# Fitting a minibinder to a DUF3109 family protein

The site on this DUF3109 family protein from Bacteroidota mixes oily and aromatic side chains with acids, amides and backbone groups. A binder must cover the nonpolar surface without burying polar atoms that have no partner.

Target sequence: MFEIHDILISDDLYERKFLCDLNSCKGACCVEGDSGAPLEEEECSKLEEIFSDVRPYMRPEGIKAVQEQGVFVVDSDNDLVTPLVNNRECAYVYFAKDGGTRCAIESAYKEGKIDWKKPISCELFPVRVTEYPTFTAVNVQFLDICESACSLGKALEIPVYKFLKDPLIKRFGKEWYTEMEKIAGG

Starting minibinder, 63 residues: QHRVTEERLIQLIKRVVREVEDEKVPEESVEQLLFLFRKSGHENFTPYGATAKDVIKKLKELQ

Here is the predicted structure of the unmutated complex.
Amino acid sequence: MFEIHDILISDDLYERKFLCDLNSCKGACCVEGDSGAPLEEEECSKLEEIFSDVRPYMRPEGIKAVQEQGVFVVDSDNDLVTPLVNNRECAYVYFAKDGGTRCAIESAYKEGKIDWKKPISCELFPVRVTEYPTFTAVNVQFLDICESACSLGKALEIPVYKFLKDPLIKRFGKEWYTEMEKIAGG
Amino acid sequence: QHRVTEERLIQLIKRVVREVEDEKVPEESVEQLLFLFRKSGHENFTPYGATAKDVIKKLKELQ
């Protein structure tokens, strides 16, 4: 474990390498868990602004879930999260013909309809950030779900901290990420 | 260099237990932190016991 500016960093960010395409694994975060994807307050306001541009990419079930619950919800822990369909999958997920899971927000972004890719928590997956009052912990969530979903994927042999460079910089800043690179030797 | 020592881990656990006592964080925060440390290459990290309850109890006794 390493520490940079009161941020504790698991060795898994340096030592864990993805053996498959993470695009197949990102659907796992959209269908797993007891609550939706965590949202910052700014991201909730963003979802309200852009929902009409995301809606064409959503399943009917997801649209209904948003109409009934809102573009975001407050869960039982008072956390801001995306709404779920039948208490299971994220309202913004859809399923491609190849059986892969896709995010409607990201699809609208890739087609140039919006200028926001998706929630930072979804960009960081499978990195989990835990906030404590005086420090932060950064870990890699168990990838067993991703490994089962990636049986046909090709290994990228890229450490987690390199693969997730852009979202890690977004979350913690460039100066912090430069120190991460120094730990790895370059 | 940036490597966390066991002394630092003990210091962080003591801090979080005090924050639980001050009602700033829930008791489950100690359990989550112990799990994180053990998963992160410190699988035998049991400075005051194996469970969050044991750690909290022991640190209260040392006050």
């Amino acid at each position: 474990m390493f520490e940079i500016h009161d941020i504790l960093i698991s060795d898994d960010l340096y030592e864990r390498k993805f053996l498959c395409d993470l695009n197949s694994c990102k659907g796992a975060c959209c269908v797993e868990g007891d609550s939706g994807a965590p949202l910052e307050e700014e991201e909730c306001s963003k979802l309200e602004e852009i929902f009409s541009d995301v809606r064409p990419y959503m399943r009917p079930e997801g649209i209904k879930a948003v109409q009934e619950q809102g573009v975001f919800v407050v869960d039982s822990d008072n956390d801001l999260v995306t709404p779920l369909v039948n208490n299971r999958e994220c309202a913004y997920v859809y399923f491609a013909k190849d059986g892969g899971t896709r995010c409607a927000i990201e699809s609208a972004y890739k087609e140039g309809k919006i200028d926001w890719k998706k929630p930072i928590s979804c960009e960081l997956f499978p990195v989990r950030v835990t906030e404590y009052p005086t420090f932060t912990a950064v870990n890699v969530q168990f990838l067993d779900i991703c490994e089962s979903a990636c049986s046909l994927g090709k290994a990228l042999e890229i450490p987690v901290y390199k693969f997730l460079k852009d979202p890690l910089i977004k979350r913690f800043g460039k100066e912090w990420y430069t120190e991460m690179e120094k730990i790895a030797g370059g | 260099q940036h490597r966390v020592t066991e002394e630092r881990l003990i210091q962080l656990i003591k801090r979080v237990v005090r924050e639980v006592e001050d009602e700033k964080v829930p008791e489950e925060s100690v359990e989550q932190l112990l799990f994180l440390f053990r998963k992160s290459g410190h699988e035998n990290f049991t400075p005051y016991g194996a469970t969050a309850k044991d750690v909290i109890k022991k640190l209260k006794e040392l006050q």

All structures here are modelled, so every effect on binding is a prediction rather than a measurement. Each variant is built on, and compared with, the best design so far. Mutations are always in the binder.

## 1. V16->A and H42->G

V16, in helix 1, packs against target Y132 and F135, while loop residue H42 grazes target M1. Adding these mutations should weaken binding. No reliable pose emerges, but alanine may cover the rings less well, and glycine may loosen the loop.

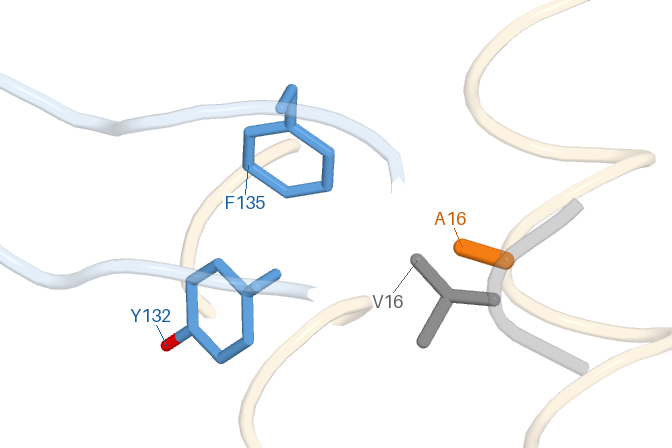
V16->A beside target Y132 and F135, with the old side chain gray, the new one orange and target residues blue. Only one of the repeated predictions is pictured each time, with dashes for its possible hydrogen bonds; the discussion ignores those that don't recur across predictions.

## 2. R8->E and V25->T

R8, in helix 1, forms salt bridges with target E3 and D6. V25, in helix 2, rests on target P133. This variant is dropped, as it is predicted to bind far worse. Its pose is uncertain, though placing an acid opposite acids plausibly turns attraction into repulsion.

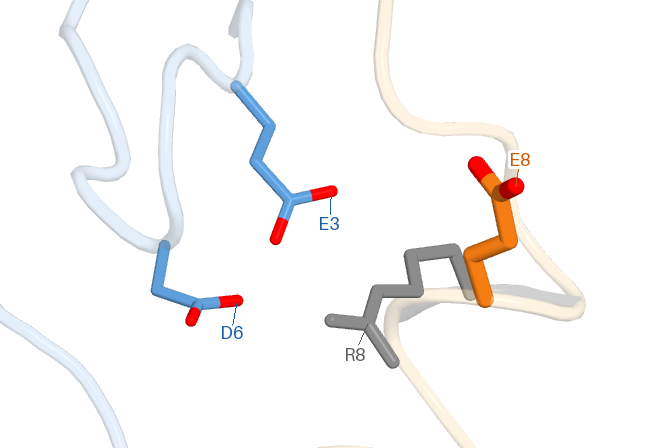
R8->E near target E3 and D6.

## 3. H42->K, F45->Y and K53->E

H42 only brushes target M1, and neither loop residue F45 nor K53 in helix 3 has a steady target contact. The variant is predicted to bind less strongly. It has no dependable pose, and the old contacts do not explain the loss.

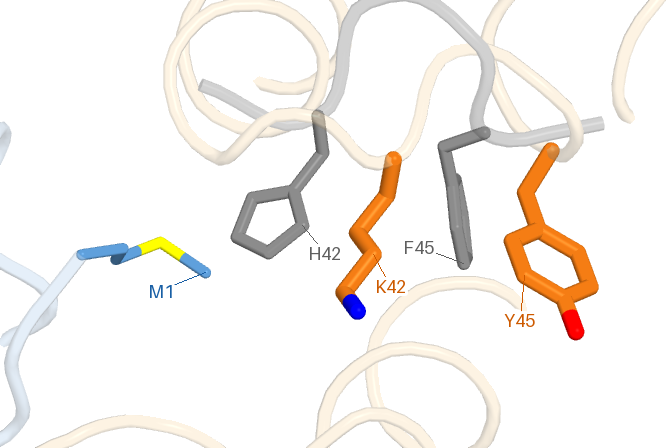
H42->K and F45->Y, with target M1.

## 4. R15->L, V16->Y and E19->Y

Along helix 1, R15 hydrogen-bonds to target T134, V16 packs on target Y132 and F135, and E19 meets target P133. With these mutations in place, the binder is expected to hold more loosely. The model cannot place it reliably. Leucine gives up the hydrogen bond, and the tyrosines may be too bulky.

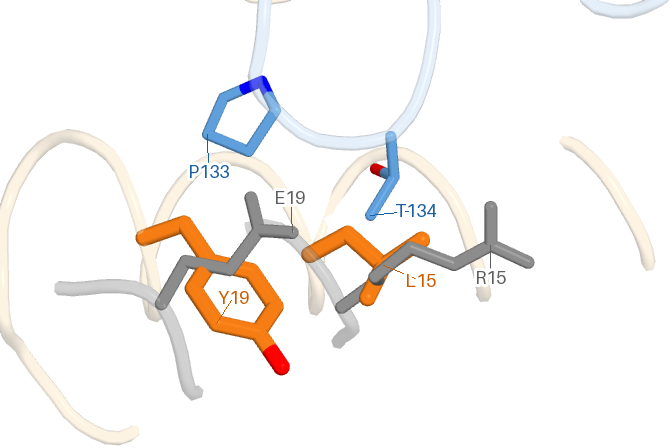
E19->Y and R15->L beside target P133 and T134.

## 5. V4->E, R15->G and V25->S

Loop residue V4 makes a backbone hydrogen bond with target M1 and packs against target M1, F2 and E3. R15 contacts target T134, and V25 target P133. According to the structural model, binding decreases greatly, leaving no convincing pose. Glutamate probably suits this oily, acidic patch poorly, while glycine and serine offer less packing surface.

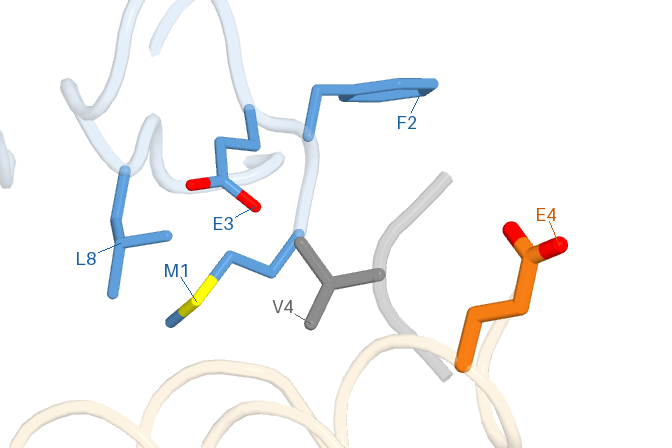
V4->E, laid onto the earlier design's pose, with target M1, F2, E3 and L8.

## 6. Q32->E, F35->D and D54->E

In helix 2, Q32 barely reaches target Y132 and F35 grazes target F142. D54, in helix 3, has no steady contact. Adding these mutations should make binding much tighter, and all three are carried forward.

E32 packs against target Y132, F135 and A137, and D35 hydrogen-bonds to target N139, while E54 stays off the interface. Binder S29 gains packing on target Y132, although binder R8 loses its salt bridge to target D6. Trading a little-used aromatic ring for a polar group may let helix 2 seat better, but no mutation can be credited alone.

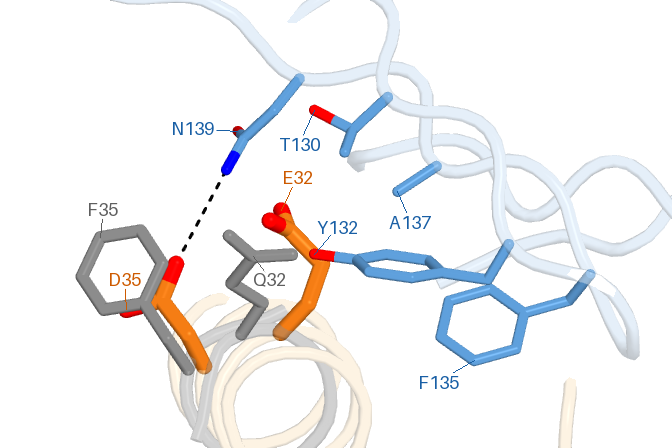
Q32->E and F35->D, with the old binder laid onto the new pose, near target Y132, F135, A137 and N139.

## 7. V4->L, R8->N and L33->F

V4 packs on the target's first three residues, R8 pairs with target E3, and L33 in helix 2 touches target F135. This variant is set aside, with far worse predicted binding and no trustworthy pose. Asparagine cannot form the salt bridge, and the larger hydrophobic side chains may crowd their sites.

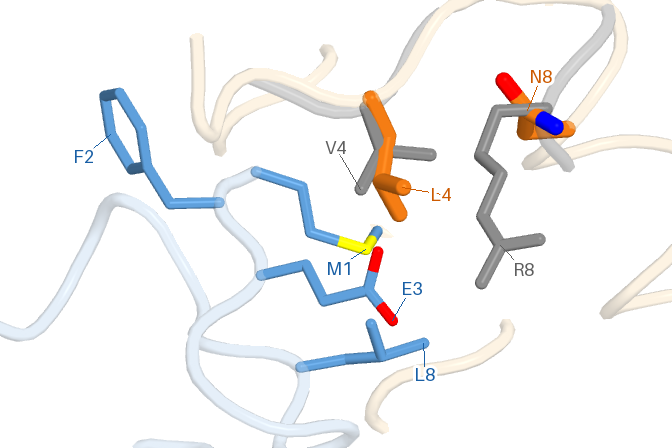
V4->L and R8->N near target M1, F2, E3 and L8.

## 8. L33->Y and D35->F

L33 packs on target F135, and D35 hydrogen-bonds to target N139. The modelled variant probably binds much less strongly. No pose is well supported, but either ring could keep helix 2 from lying close to the target.

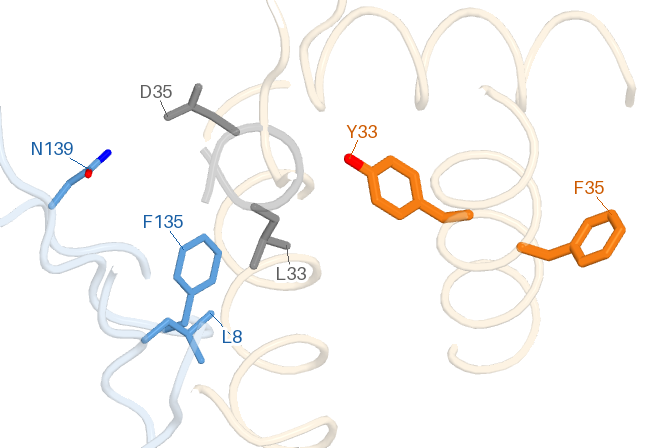
L33->Y and D35->F, laid onto the earlier design's pose, with target L8, F135 and N139.

## 9. P26->A and R38->Q

In helix 2, P26 brushes target Y132 and R38 has no steady contact. Once these mutations are adopted, the binder is predicted to bind more tightly, so both are carried forward.

Neither new residue steadily touches the target. Elsewhere, binder V20 gains packing on target P133 and binder K39 hydrogen-bonds to the backbone of target V140, while binder V16 loses its packing on target T134 and F135. The benefit seems indirect, perhaps a small adjustment of helix 2.

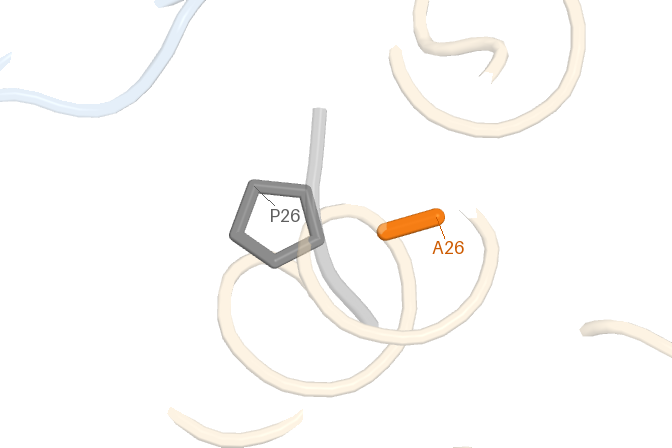
P26->A, with the old binder laid onto the new pose and no target residue near enough to draw.

## 10. A26->P, E32->Q and D35->F

These mutations restore three starting residues. A26 has no steady contact, E32 hydrogen-bonds to target Y132 and N139 while packing on target Y132, F135 and A137, and D35 also bonds to target N139. According to the model, binding falls sharply and the pose becomes uncertain. Since E54 and Q38 remain, they appear insufficient by themselves to sustain the earlier gains.

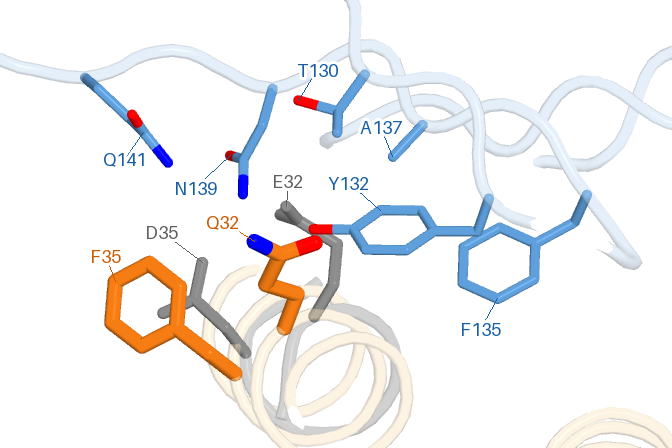
E32->Q and D35->F, laid onto the earlier design's pose, near target Y132, F135, A137 and N139.

## 11. L12->A, L36->Q and S40->Q

L12, in helix 1, packs on target L8. In helix 2, L36 lies against target M1, S10, A137 and N139, while S40 bonds to the backbone of target M1 and touches target D11. Adding these mutations should weaken binding.

A12 loses contact. Q36 hydrogen-bonds to target N139 and the backbone of target L8 and V138, and Q40 adds a bond to target D11. Binder K39 loses its salt bridge to target D12. The new hydrogen bonds may not repay the lost leucine packing and the cost of stripping water from glutamine.

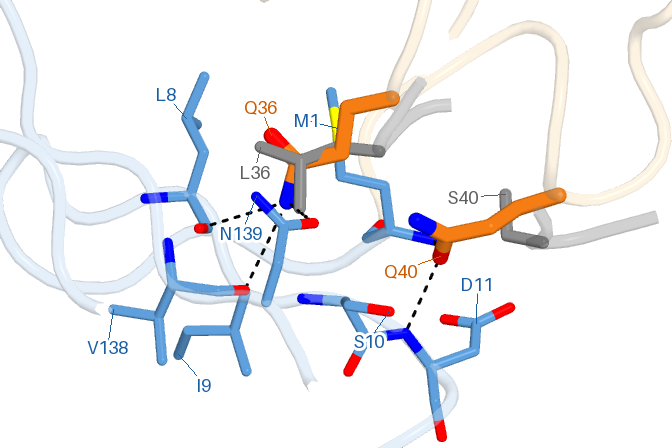
L36->Q and S40->Q among target M1, L8, D11, V138 and N139.

## 12. L9->H, E32->V and L33->V

L9, in helix 1, grazes target M1. E32 bonds to target Y132 and N139 and packs beside them, and L33 touches target F135. The prediction is no real gain or loss, so the best design so far stands.

H9 still grazes target M1, V32 packs on target Y132 and F135, and V33 keeps target F135. The hydrogen bonds of positions 32 and 35 disappear, while binder R15 gains a salt bridge to target D6. Those hydrogen bonds therefore seem replaceable when the rings stay covered.

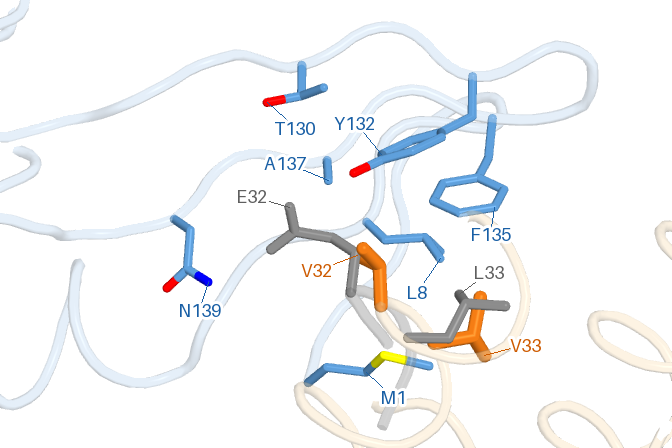
E32->V and L33->V near target Y132, F135, A137 and N139.

## 13. R3->T and R15->H

Loop residue R3 packs on target F2 and forms a salt bridge with target D11, while R15 rests on target T134. The variant is predicted to bind about as strongly and is not kept. T3 only skims target M1 and F2, and H15 retains target T134. The lost salt bridge apparently contributes little.

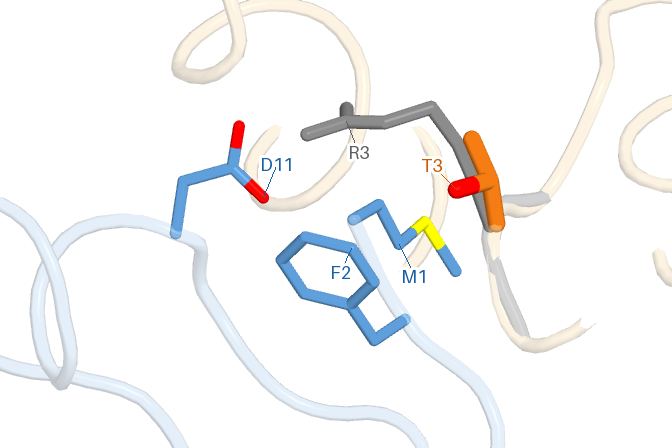
R3->T near target M1, F2 and D11.

## 14. V4->I and S29->T

V4 packs on target M1, F2 and E3, and S29 in helix 2 sits against target Y132 and F135. With an extra methyl group at each position, the binder is expected to bind more loosely.

I4 keeps the backbone hydrogen bond to target M1 but loses target F2, while T29 adds target P133. Binder D35 and L36 lose target N139, and binder K39 loses target V140. The added bulk may nudge helix 2 out of place.

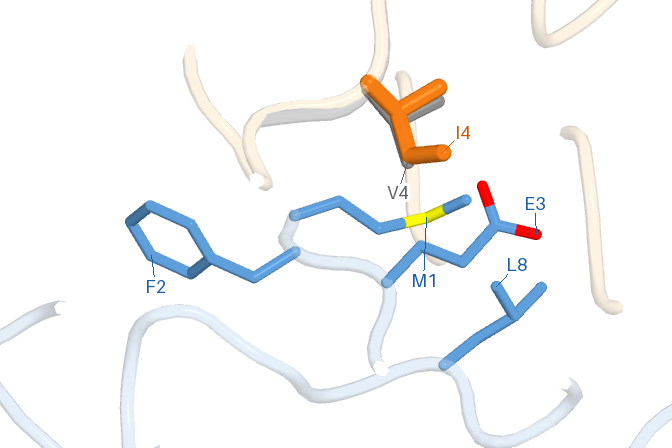
V4->I with target M1, F2, E3 and L8.

## 15. R3->K and L12->I

R3 contacts target F2 and D11, and L12 packs on target L8. According to the model, these mutations leave binding essentially unaffected, and they are not retained. K3 keeps target F2 without the salt bridge, again suggesting that this pairing is dispensable. I12 preserves the hydrophobic contact with target L8.

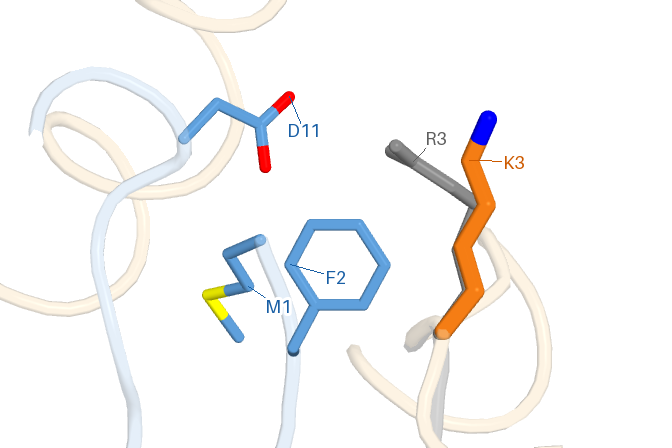
R3->K near target M1, F2 and D11.

## 16. V16->F, L36->R and K39->I

V16 now only grazes target T134 and F135. L36 packs against target M1, S10, A137 and N139. K39, in helix 2, forms a salt bridge with target D12 and hydrogen-bonds to target N139 and the V140 backbone. Adding these mutations should make binding much weaker. No reliable pose remains. Arginine likely buries a charge where leucine fitted, isoleucine cannot make lysine's polar contacts, and phenylalanine may crowd the interface.

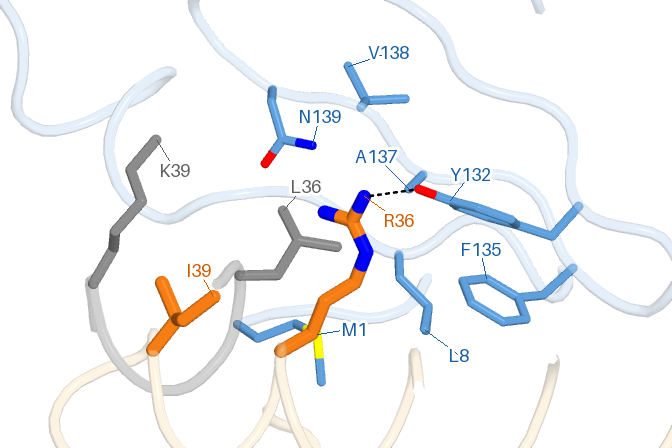
V16->F's companion mutations L36->R and K39->I, with target M1, L8, A137, V138 and N139.

## What this target wants from a binder

The best design overall is variant 9, which carries P26->A, Q32->E, F35->D, R38->Q and D54->E. It has a confidently modelled interface and is predicted to bind far better than the start.

Final sequence: QHRVTEERLIQLIKRVVREVEDEKVAEESVEELLDLFQKSGHENFTPYGATAKEVIKKLKELQ

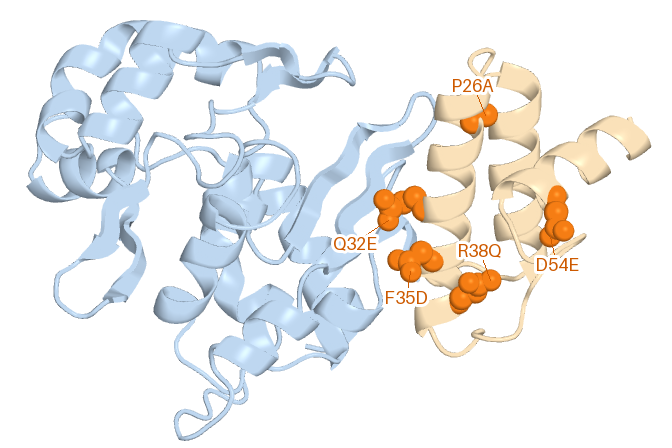
The final complex, with the target pale blue, the binder pale orange and side chains that differ from the start as orange spheres.

Because mutations came in groups, preferences at single positions are inferences. Near the target's N-terminus, the predictions favor backbone pairing through binder H2 and V4, valine itself at position 4, and a positive R8 facing target E3. Binder position 12 suits leucine or isoleucine against target L8, while positions 3 and 15 allow some variation.

Binder helix 2 carries much of the interface. The predictions favor V25 on target P133, a small S29, and nonaromatic side chains at 32 and 33 covering target Y132 and F135. They also favor a small polar D35 near target N139, a hydrophobic L36 against target M1 and A137, and K39 reaching target D12 and V140.

They disfavor acids at binder positions 4 and 8, aromatic rings at 16, 33 and 35, and polar or charged replacements for L36. Extra hydrogen bonds appear to be a poor trade for well-fitted nonpolar packing.